Nanobody variants against a FeoA-like domain

The target is the ferrous iron transporter FeoA-like domain-containing protein from Bacillota.

Target sequence: MFLTKAKVGQTVNIVKIEGKEKNQKFLFSLGCFEGESITLISILGGNYIVNIKDGRYAIDESLARSIVIQV

Starting nanobody, numbered sequentially along the chain: QVQLVESGGGLVQAGGSLRLSCAASGSDGTLLLMGWYRQAPGKQRELVAAILSLGRPNYGDFVKGRFTISRGNAKNTVYLQMNSLSVEDTAVYYCAAAFEDPGGRITAYWGQGTQVTVSS

Modelled complex:
Amino acid sequence: MFLTKAKVGQTVNIVKIEGKEKNQKFLFSLGCFEGESITLISILGGNYIVNIKDGRYAIDESLARSIVIQV
Amino acid sequence: QVQLVESGGGLVQAGGSLRLSCAASGSDGTLLLMGWYRQAPGKQRELVAAILSLGRPNYGDFVKGRFTISRGNAKNTVYLQMNSLSVEDTAVYYCAAAFEDPGGRITAYWGQGTQVTVSS
């Protein structure tokens, strides 16, 4: 399932990063890749605030749909 | 206390332009997102434009290149240039910002809103 379907407050494991190459490269630069944990902290009108490693980021829905998670 | 102050709204004829501004003060945290959402009577609040992490912008689908969000020179300040306005753009425009405080808590803040009215 995509990160867009996680519950707010939920920490999940990333199964893979998919989608457009531009989105994948951006996510990799944040340390967002297979085997890492990601937390969905909040959603603000189509924008997803997440924790990846030591960082907090706001990403759009296109980027969030690129993150395949395992609950 | 974080406070968001919007300005620049008003009445404009269809096809016209407006520029909104918003400044956030009182935060000792890290800005994660800042931008505008709008709400017309009887409708749900929707994203207009926001600046996200690493300066990436995100626009609502209805914007279709008509609006541009930008950062100002002053700390925690954003501008929204709205061009080619139509009556469907009539709404209250709310500034919004999300901050991570030093303790790691993330909180979203909203301005009081500024009315934009587009007449035909």

Every structure and binding effect described here is a computed prediction rather than a measurement.

Q: With the starting nanobody as the incumbent, what does R56Y+N58L in CDR2 do?

A: Predicted binding is reduced. In the incumbent, binder R56 rests against target F26, while binder N58 hydrogen-bonds to target N47 and touches target D60. A leucine side chain cannot make that bond, but the variant has no reliable modelled placement, and either mutation could be responsible.

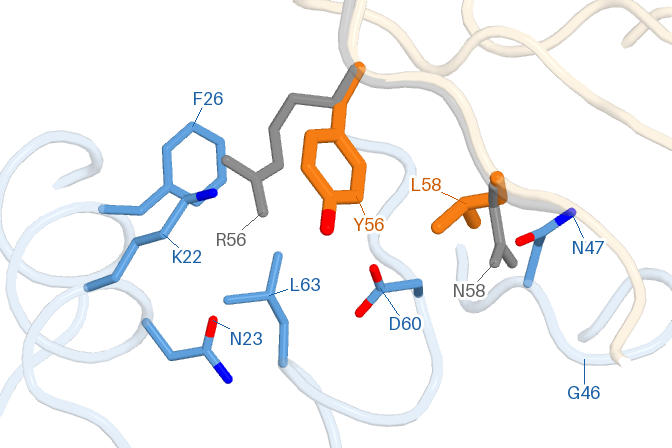
R56Y+N58L overlaid on the earlier pose near target F26, N47 and D60, with old side chains gray, new ones orange and target residues blue. Here and below, any dashes link polar atoms that lie close in one sampled model; a bond that most other predictions lack is treated as absent in the text.

Q: How does E100Q in CDR3 fare?

A: It comes out behind in the prediction. Binder E100 lies against target R56 and forms a salt bridge with it. Glutamine keeps the shape but drops the charge, so the lost attraction is the likely cause, although the variant's own contacts are uncertain.

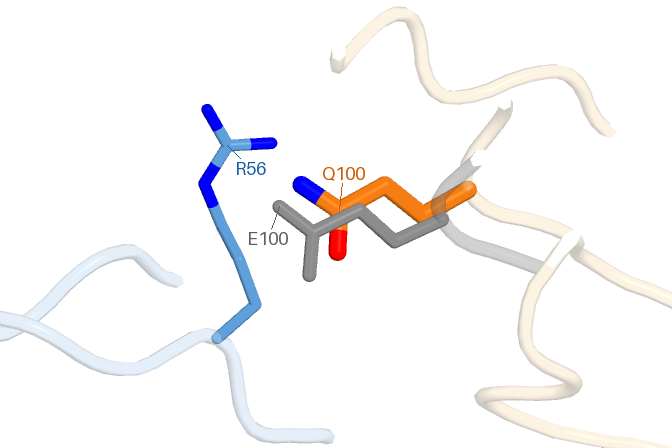
E100Q beside target R56.

Q: What follows from L33Y in CDR1?

A: This variant is expected to be a weaker binder. Binder L33 sits among target L44, N47 and A58. The model cannot place the tyrosine version with confidence; its larger ring may simply not fit there.

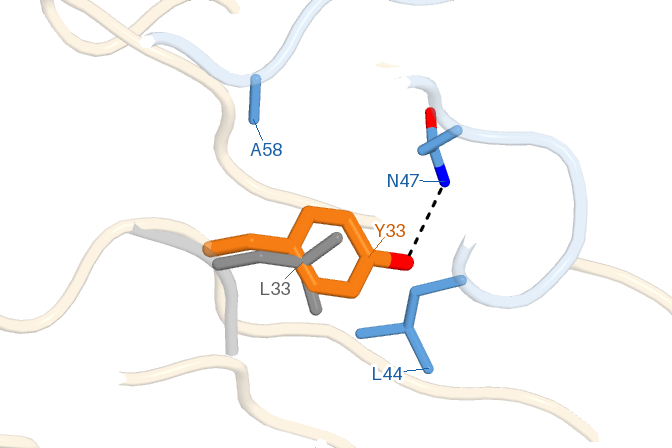
L33Y with target L44, N47 and A58.

Q: What about L54W in CDR2?

A: Predicted affinity decreases. Binder L54 makes a hydrophobic contact with target F26. Tryptophan could do so in principle, yet no dependable bound arrangement emerges, perhaps because its double ring is too bulky.

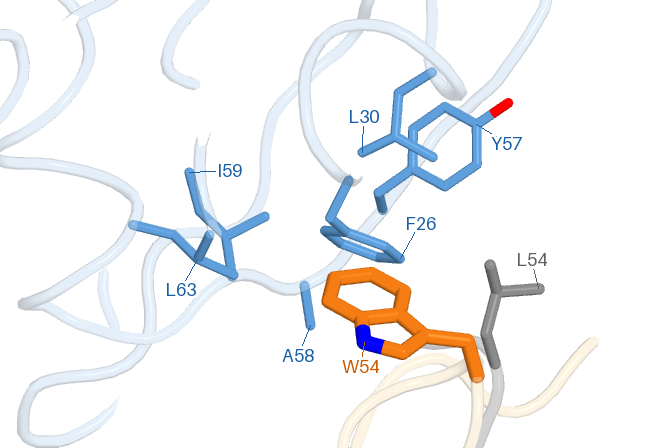
L54W amid target F26, L30, Y57 and their neighbours.

Q: What happens with L32E+N58S, spanning CDR1 and CDR2?

A: The pair is predicted to diminish binding. Binder L32 leans on target R56, and binder N58 hydrogen-bonds to target N47. Glutamate offers the arginine an opposite charge but less nonpolar surface, and serine may be too short to reach the asparagine. With the variant's placement unresolved, both explanations are guesses.

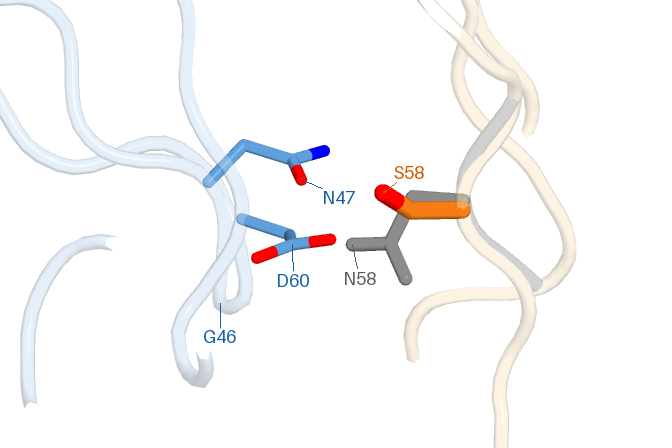
N58S overlaid on the earlier pose, with target G46, N47 and D60.

Q: How does T30G in CDR1 compare with the incumbent?

A: Predicted binding is reduced. Binder T30 has no consistent contact with the target and the variant's pose is uncertain, so contacts do not explain this. Glycine might loosen the loop that carries binder L32 and L33.

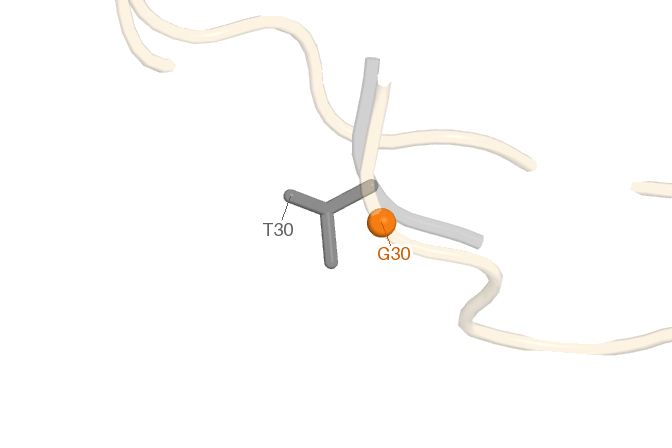
T30G, with no target residue near enough to draw.

Q: What is the effect of L52D in CDR2?

A: A weaker binder is expected. Binder L52 nestles against target N47, A58, I59 and D60. The new contacts cannot be read reliably, but aspartate would plausibly shed hydrophobic packing and bring a negative charge up against target D60.

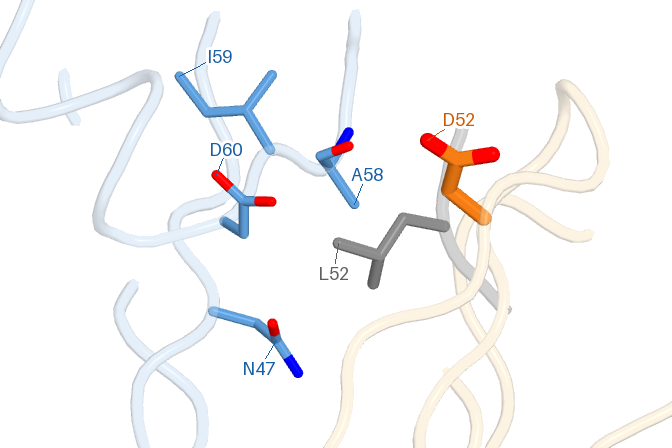
L52D superimposed on the earlier pose, with target N47, A58, I59 and D60.

Q: Where does L54F+N58D in CDR2 land?

A: Predicted binding is improved, and this variant becomes the incumbent. Where binder L54 met only target F26, F54 also reaches target L30 and Y57. Binder D58 keeps the hydrogen bond to target N47 and the contact with target D60, now a meeting of like charges. Elsewhere, binder L47 gains a contact with target N47, while target L44 loses its contact with binder L33 and its backbone hydrogen bond with binder Y37. Fuller coverage of the hydrophobic patch is a plausible reason for the gain, but the mutations arrive together and neither can take sole credit.

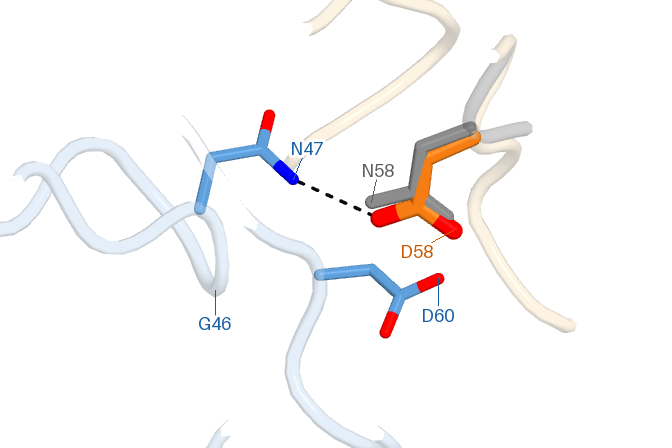
N58D with target G46, N47 and D60.

Q: What does F54Y+A108L, in CDR2 and CDR3, do?

A: Predicted affinity decreases sharply, and the nanobody has no trustworthy placement. Tyrosine adds a hydroxyl where binder F54 meets target F26, L30 and Y57. Leucine adds bulk where binder A108 already touches target L44. Either could spoil a close fit.

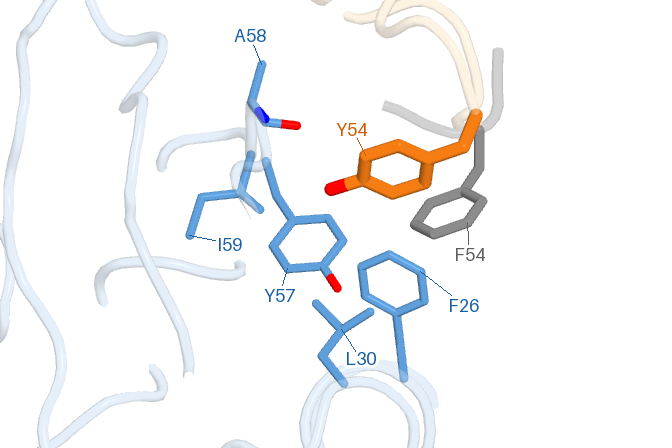
F54Y overlaid on the earlier pose, near target F26, L30 and Y57.

Q: How does L32I+F54L, in CDR1 and CDR2, fare?

A: It comes out far behind in the prediction, with its binding geometry in doubt. Binder position 54 returns to leucine, which earlier reached target F26 but not L30 or Y57. Isoleucine moves the branch point of the side chain that leans on target R56. Packing could suffer at both sites.

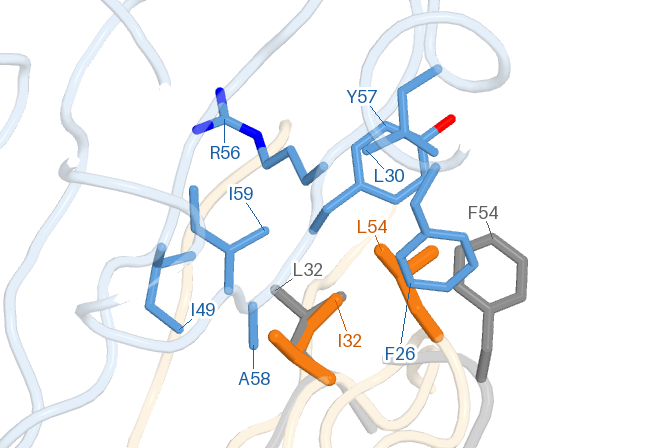
L32I+F54L with target F26, L30, I49, R56 and Y57.

Q: What about A96H, at the base of CDR3?

A: It is predicted to diminish binding greatly. Binder A96 only grazes target L44, and the histidine's contacts are unresolved. So light a contact hardly explains the loss, though a much larger residue could crowd the interface or the nanobody's own fold.

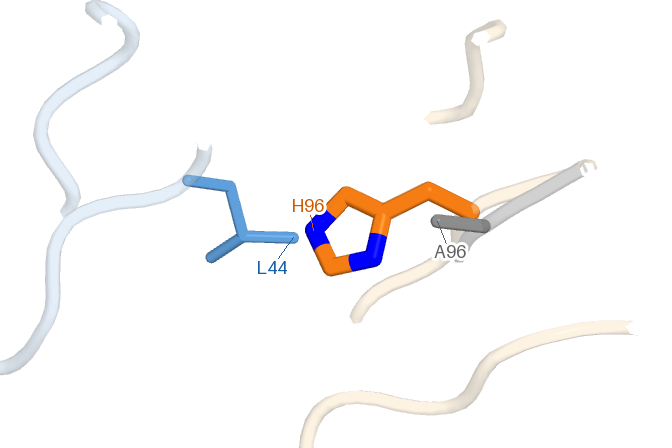
A96H superimposed on the earlier pose, beside target L44.

Q: What happens with I106V in CDR3?

A: Predicted affinity increases, and V106 joins the incumbent. Valine touches target I41, I49 and R56, just as isoleucine did. The unchanged partners leave the gain unexplained, although a hydrophobic side chain one carbon smaller may settle more comfortably among them.

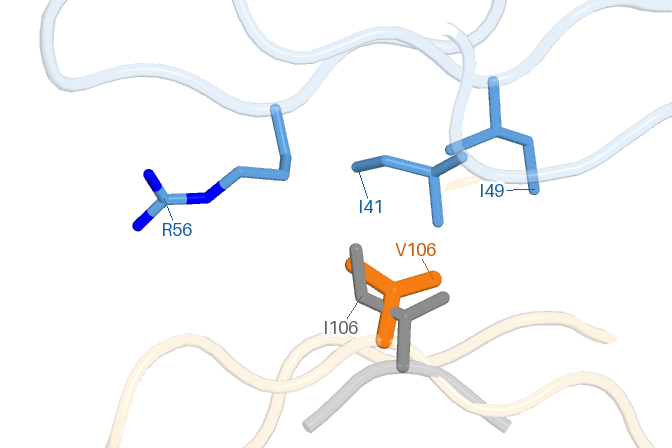
I106V with target I41, I49 and R56.

Q: What is the effect of S53T in CDR2?

A: The variant is expected to be a weaker binder. Like serine, threonine lies against target Y57 and makes hydrogen bonds to the backbone of target A58, including from its own backbone. However, binder R56 loses touch with target F26, suggesting that the added methyl group nudges the loop.

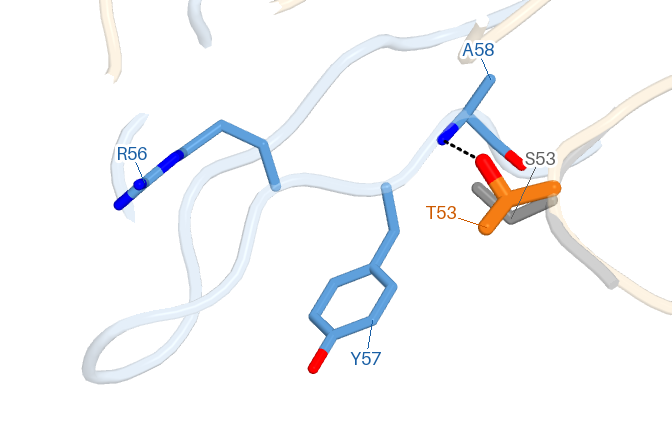
S53T with target R56, Y57 and A58.

Q: How does L32Q in CDR1 compare?

A: Predicted binding is greatly reduced, and no clear bound arrangement is found. Binder L32 rests on target R56, whose side chain has a nonpolar stem as well as a charged tip. Together with the earlier variant containing L32E, this suggests that the position calls for a hydrophobic residue even beside an arginine.

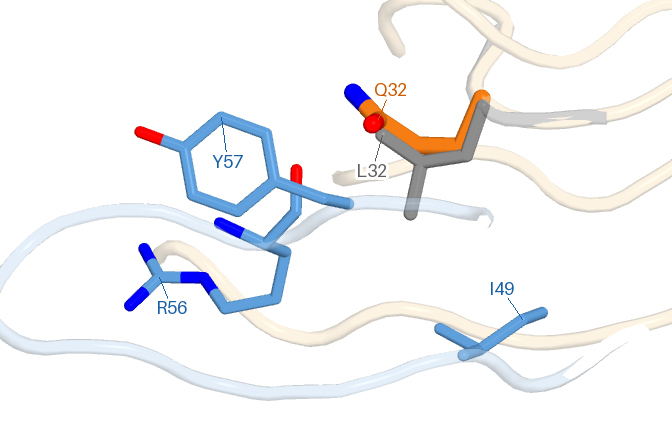
L32Q overlaid on the earlier pose, with target I49, R56 and Y57.

Q: What follows from F54T in CDR2?

A: Predicted affinity decreases steeply. Threonine still touches target F26 but no longer reaches L30 or Y57. The backbone-to-backbone hydrogen bond between binder S53 and target A58 also disappears, as does the contact between binder R56 and target F26. Since this mutation comes alone, it is good evidence that the phenyl ring matters, probably both by covering the patch and by steadying CDR2.

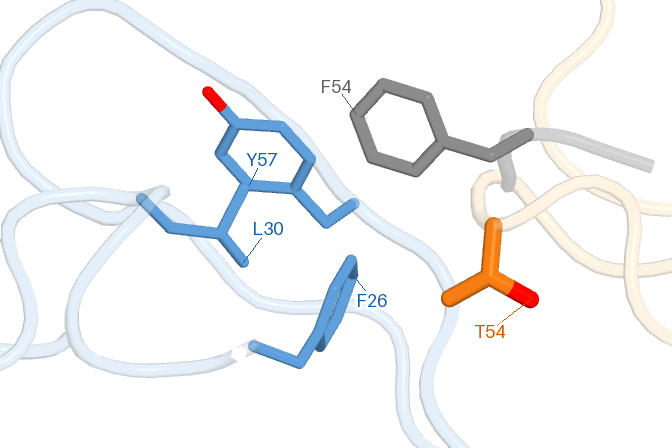
F54T with target F26, L30 and Y57.

Q: What does G55D in CDR2 do?

A: It is predicted to boost binding and is carried forward in the incumbent. Neither glycine nor aspartate makes a lasting contact with the target, so the interface offers no direct explanation. Aspartate might restrain the loop or act through longer-range electrostatics.

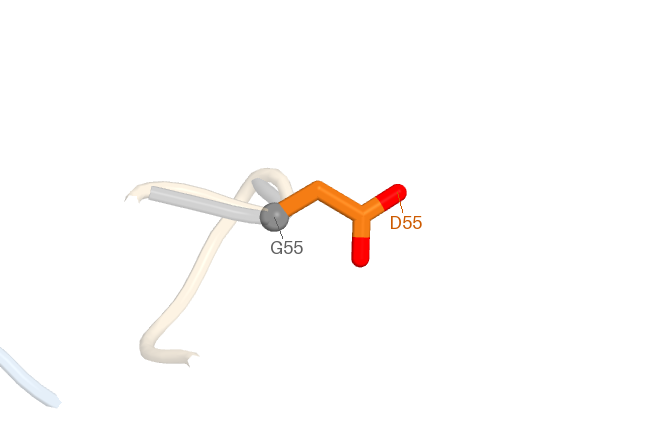
G55D, with no target residue within drawing distance.

Q: Where does F54A+A108F, in CDR2 and CDR3, land?

A: It comes out far behind in the prediction. Binder A54 keeps target F26 but gives up L30 and Y57, while binder F108 extends beyond target L44 to S42 and I49. The surroundings shift too: binder L32 reaches target I49, binder Y37 regains its hydrogen bond to the target L44 backbone, and the backbone of binder G104 hydrogen-bonds to target R56. Meanwhile, binder L47 leaves target N47 and binder V106 leaves target R56. Given F54T, the missing ring at 54 is the natural suspect, though A108F may contribute. New contacts alone do not guarantee a better prediction.

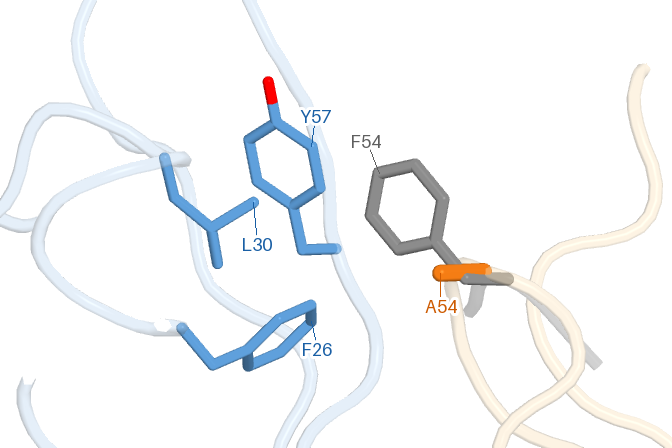
F54A with target F26, L30 and Y57.

Q: What happens with L33V+A108G, in CDR1 and CDR3?

A: A much weaker binder is expected. In the incumbent, binder L33 meets target N47 and A58, and binder A108 meets target L44. Both mutations trim a side chain and could leave gaps, but the modelled complex is too uncertain to confirm this.

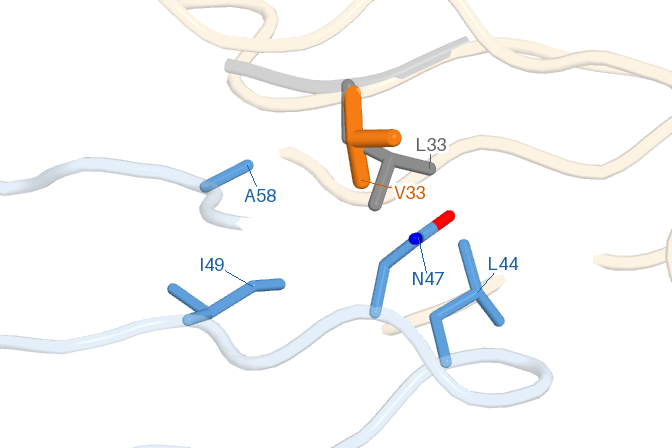
L33V with target L44, N47, I49 and A58.

Q: How does E100Y in CDR3 fare?

A: Predicted binding is reduced. Tyrosine still lies against target R56, but a hydrogen bond replaces the salt bridge, and binder V106 loses its contact with that arginine. As with E100Q, a neutral side chain seems an inadequate substitute for the negative charge.

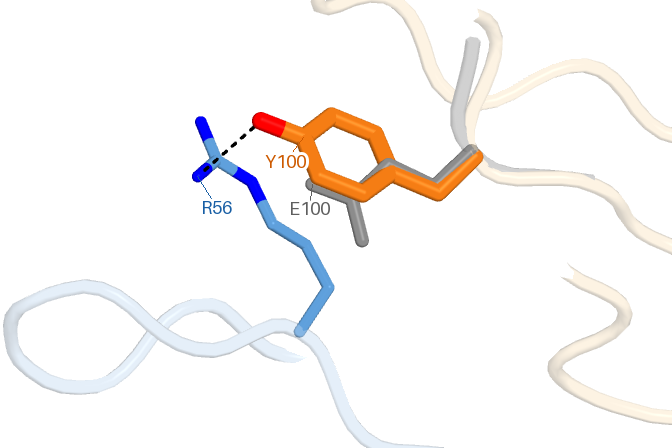
E100Y beside target R56.

The best design overall carries L54F+G55D+N58D+I106V. It comes out far ahead of the starting nanobody in the prediction, and its interface is modelled with confidence.

Final sequence: QVQLVESGGGLVQAGGSLRLSCAASGSDGTLLLMGWYRQAPGKQRELVAAILSFDRPDYGDFVKGRFTISRGNAKNTVYLQMNSLSVEDTAVYYCAAAFEDPGGRVTAYWGQGTQVTVSS

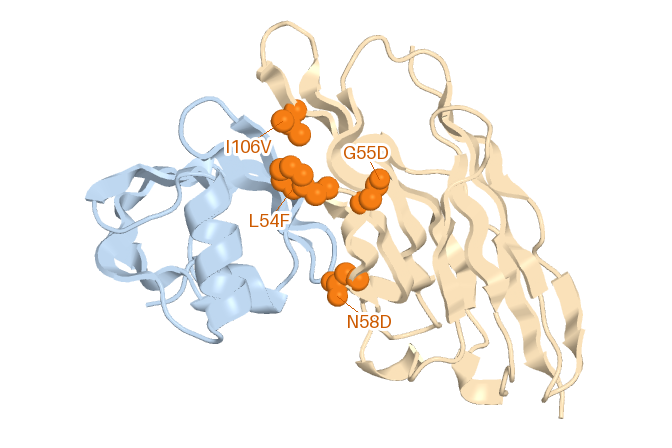
The whole final complex, with the target pale blue, the binder pale orange and the side chains that differ from the start as orange spheres.

The predictions favor a binder whose CDR2 lies along the target strand around A58 and covers the hydrophobic patch beside it. That means phenylalanine at binder position 54, against target F26, L30 and Y57, with leucine at 52 and a small serine at 53 hydrogen-bonding to the target backbone. Binder position 58 hydrogen-bonds to target N47 as either asparagine or aspartate, and aspartate is favored over glycine at 55 despite having no steady contact.

Around target R56, the predictions favor a negative charge from binder E100, flanked by nonpolar L32 and V106, with the valine also covering target I41 and I49. Near target L44 and N47, they favor keeping binder L33 and the small A96. Binder A108 is also worth keeping, though it is changed only alongside other mutations. Framework residues Y37, L47 and W110 complete that side of the interface and are never varied.

The changes to avoid, on these predictions, are neutralizing binder position 100, putting polar side chains at 32 or 52, adding bulk at 33, 53 or 96, placing glycine at 30, and trading the phenyl ring at 54 for something smaller or larger.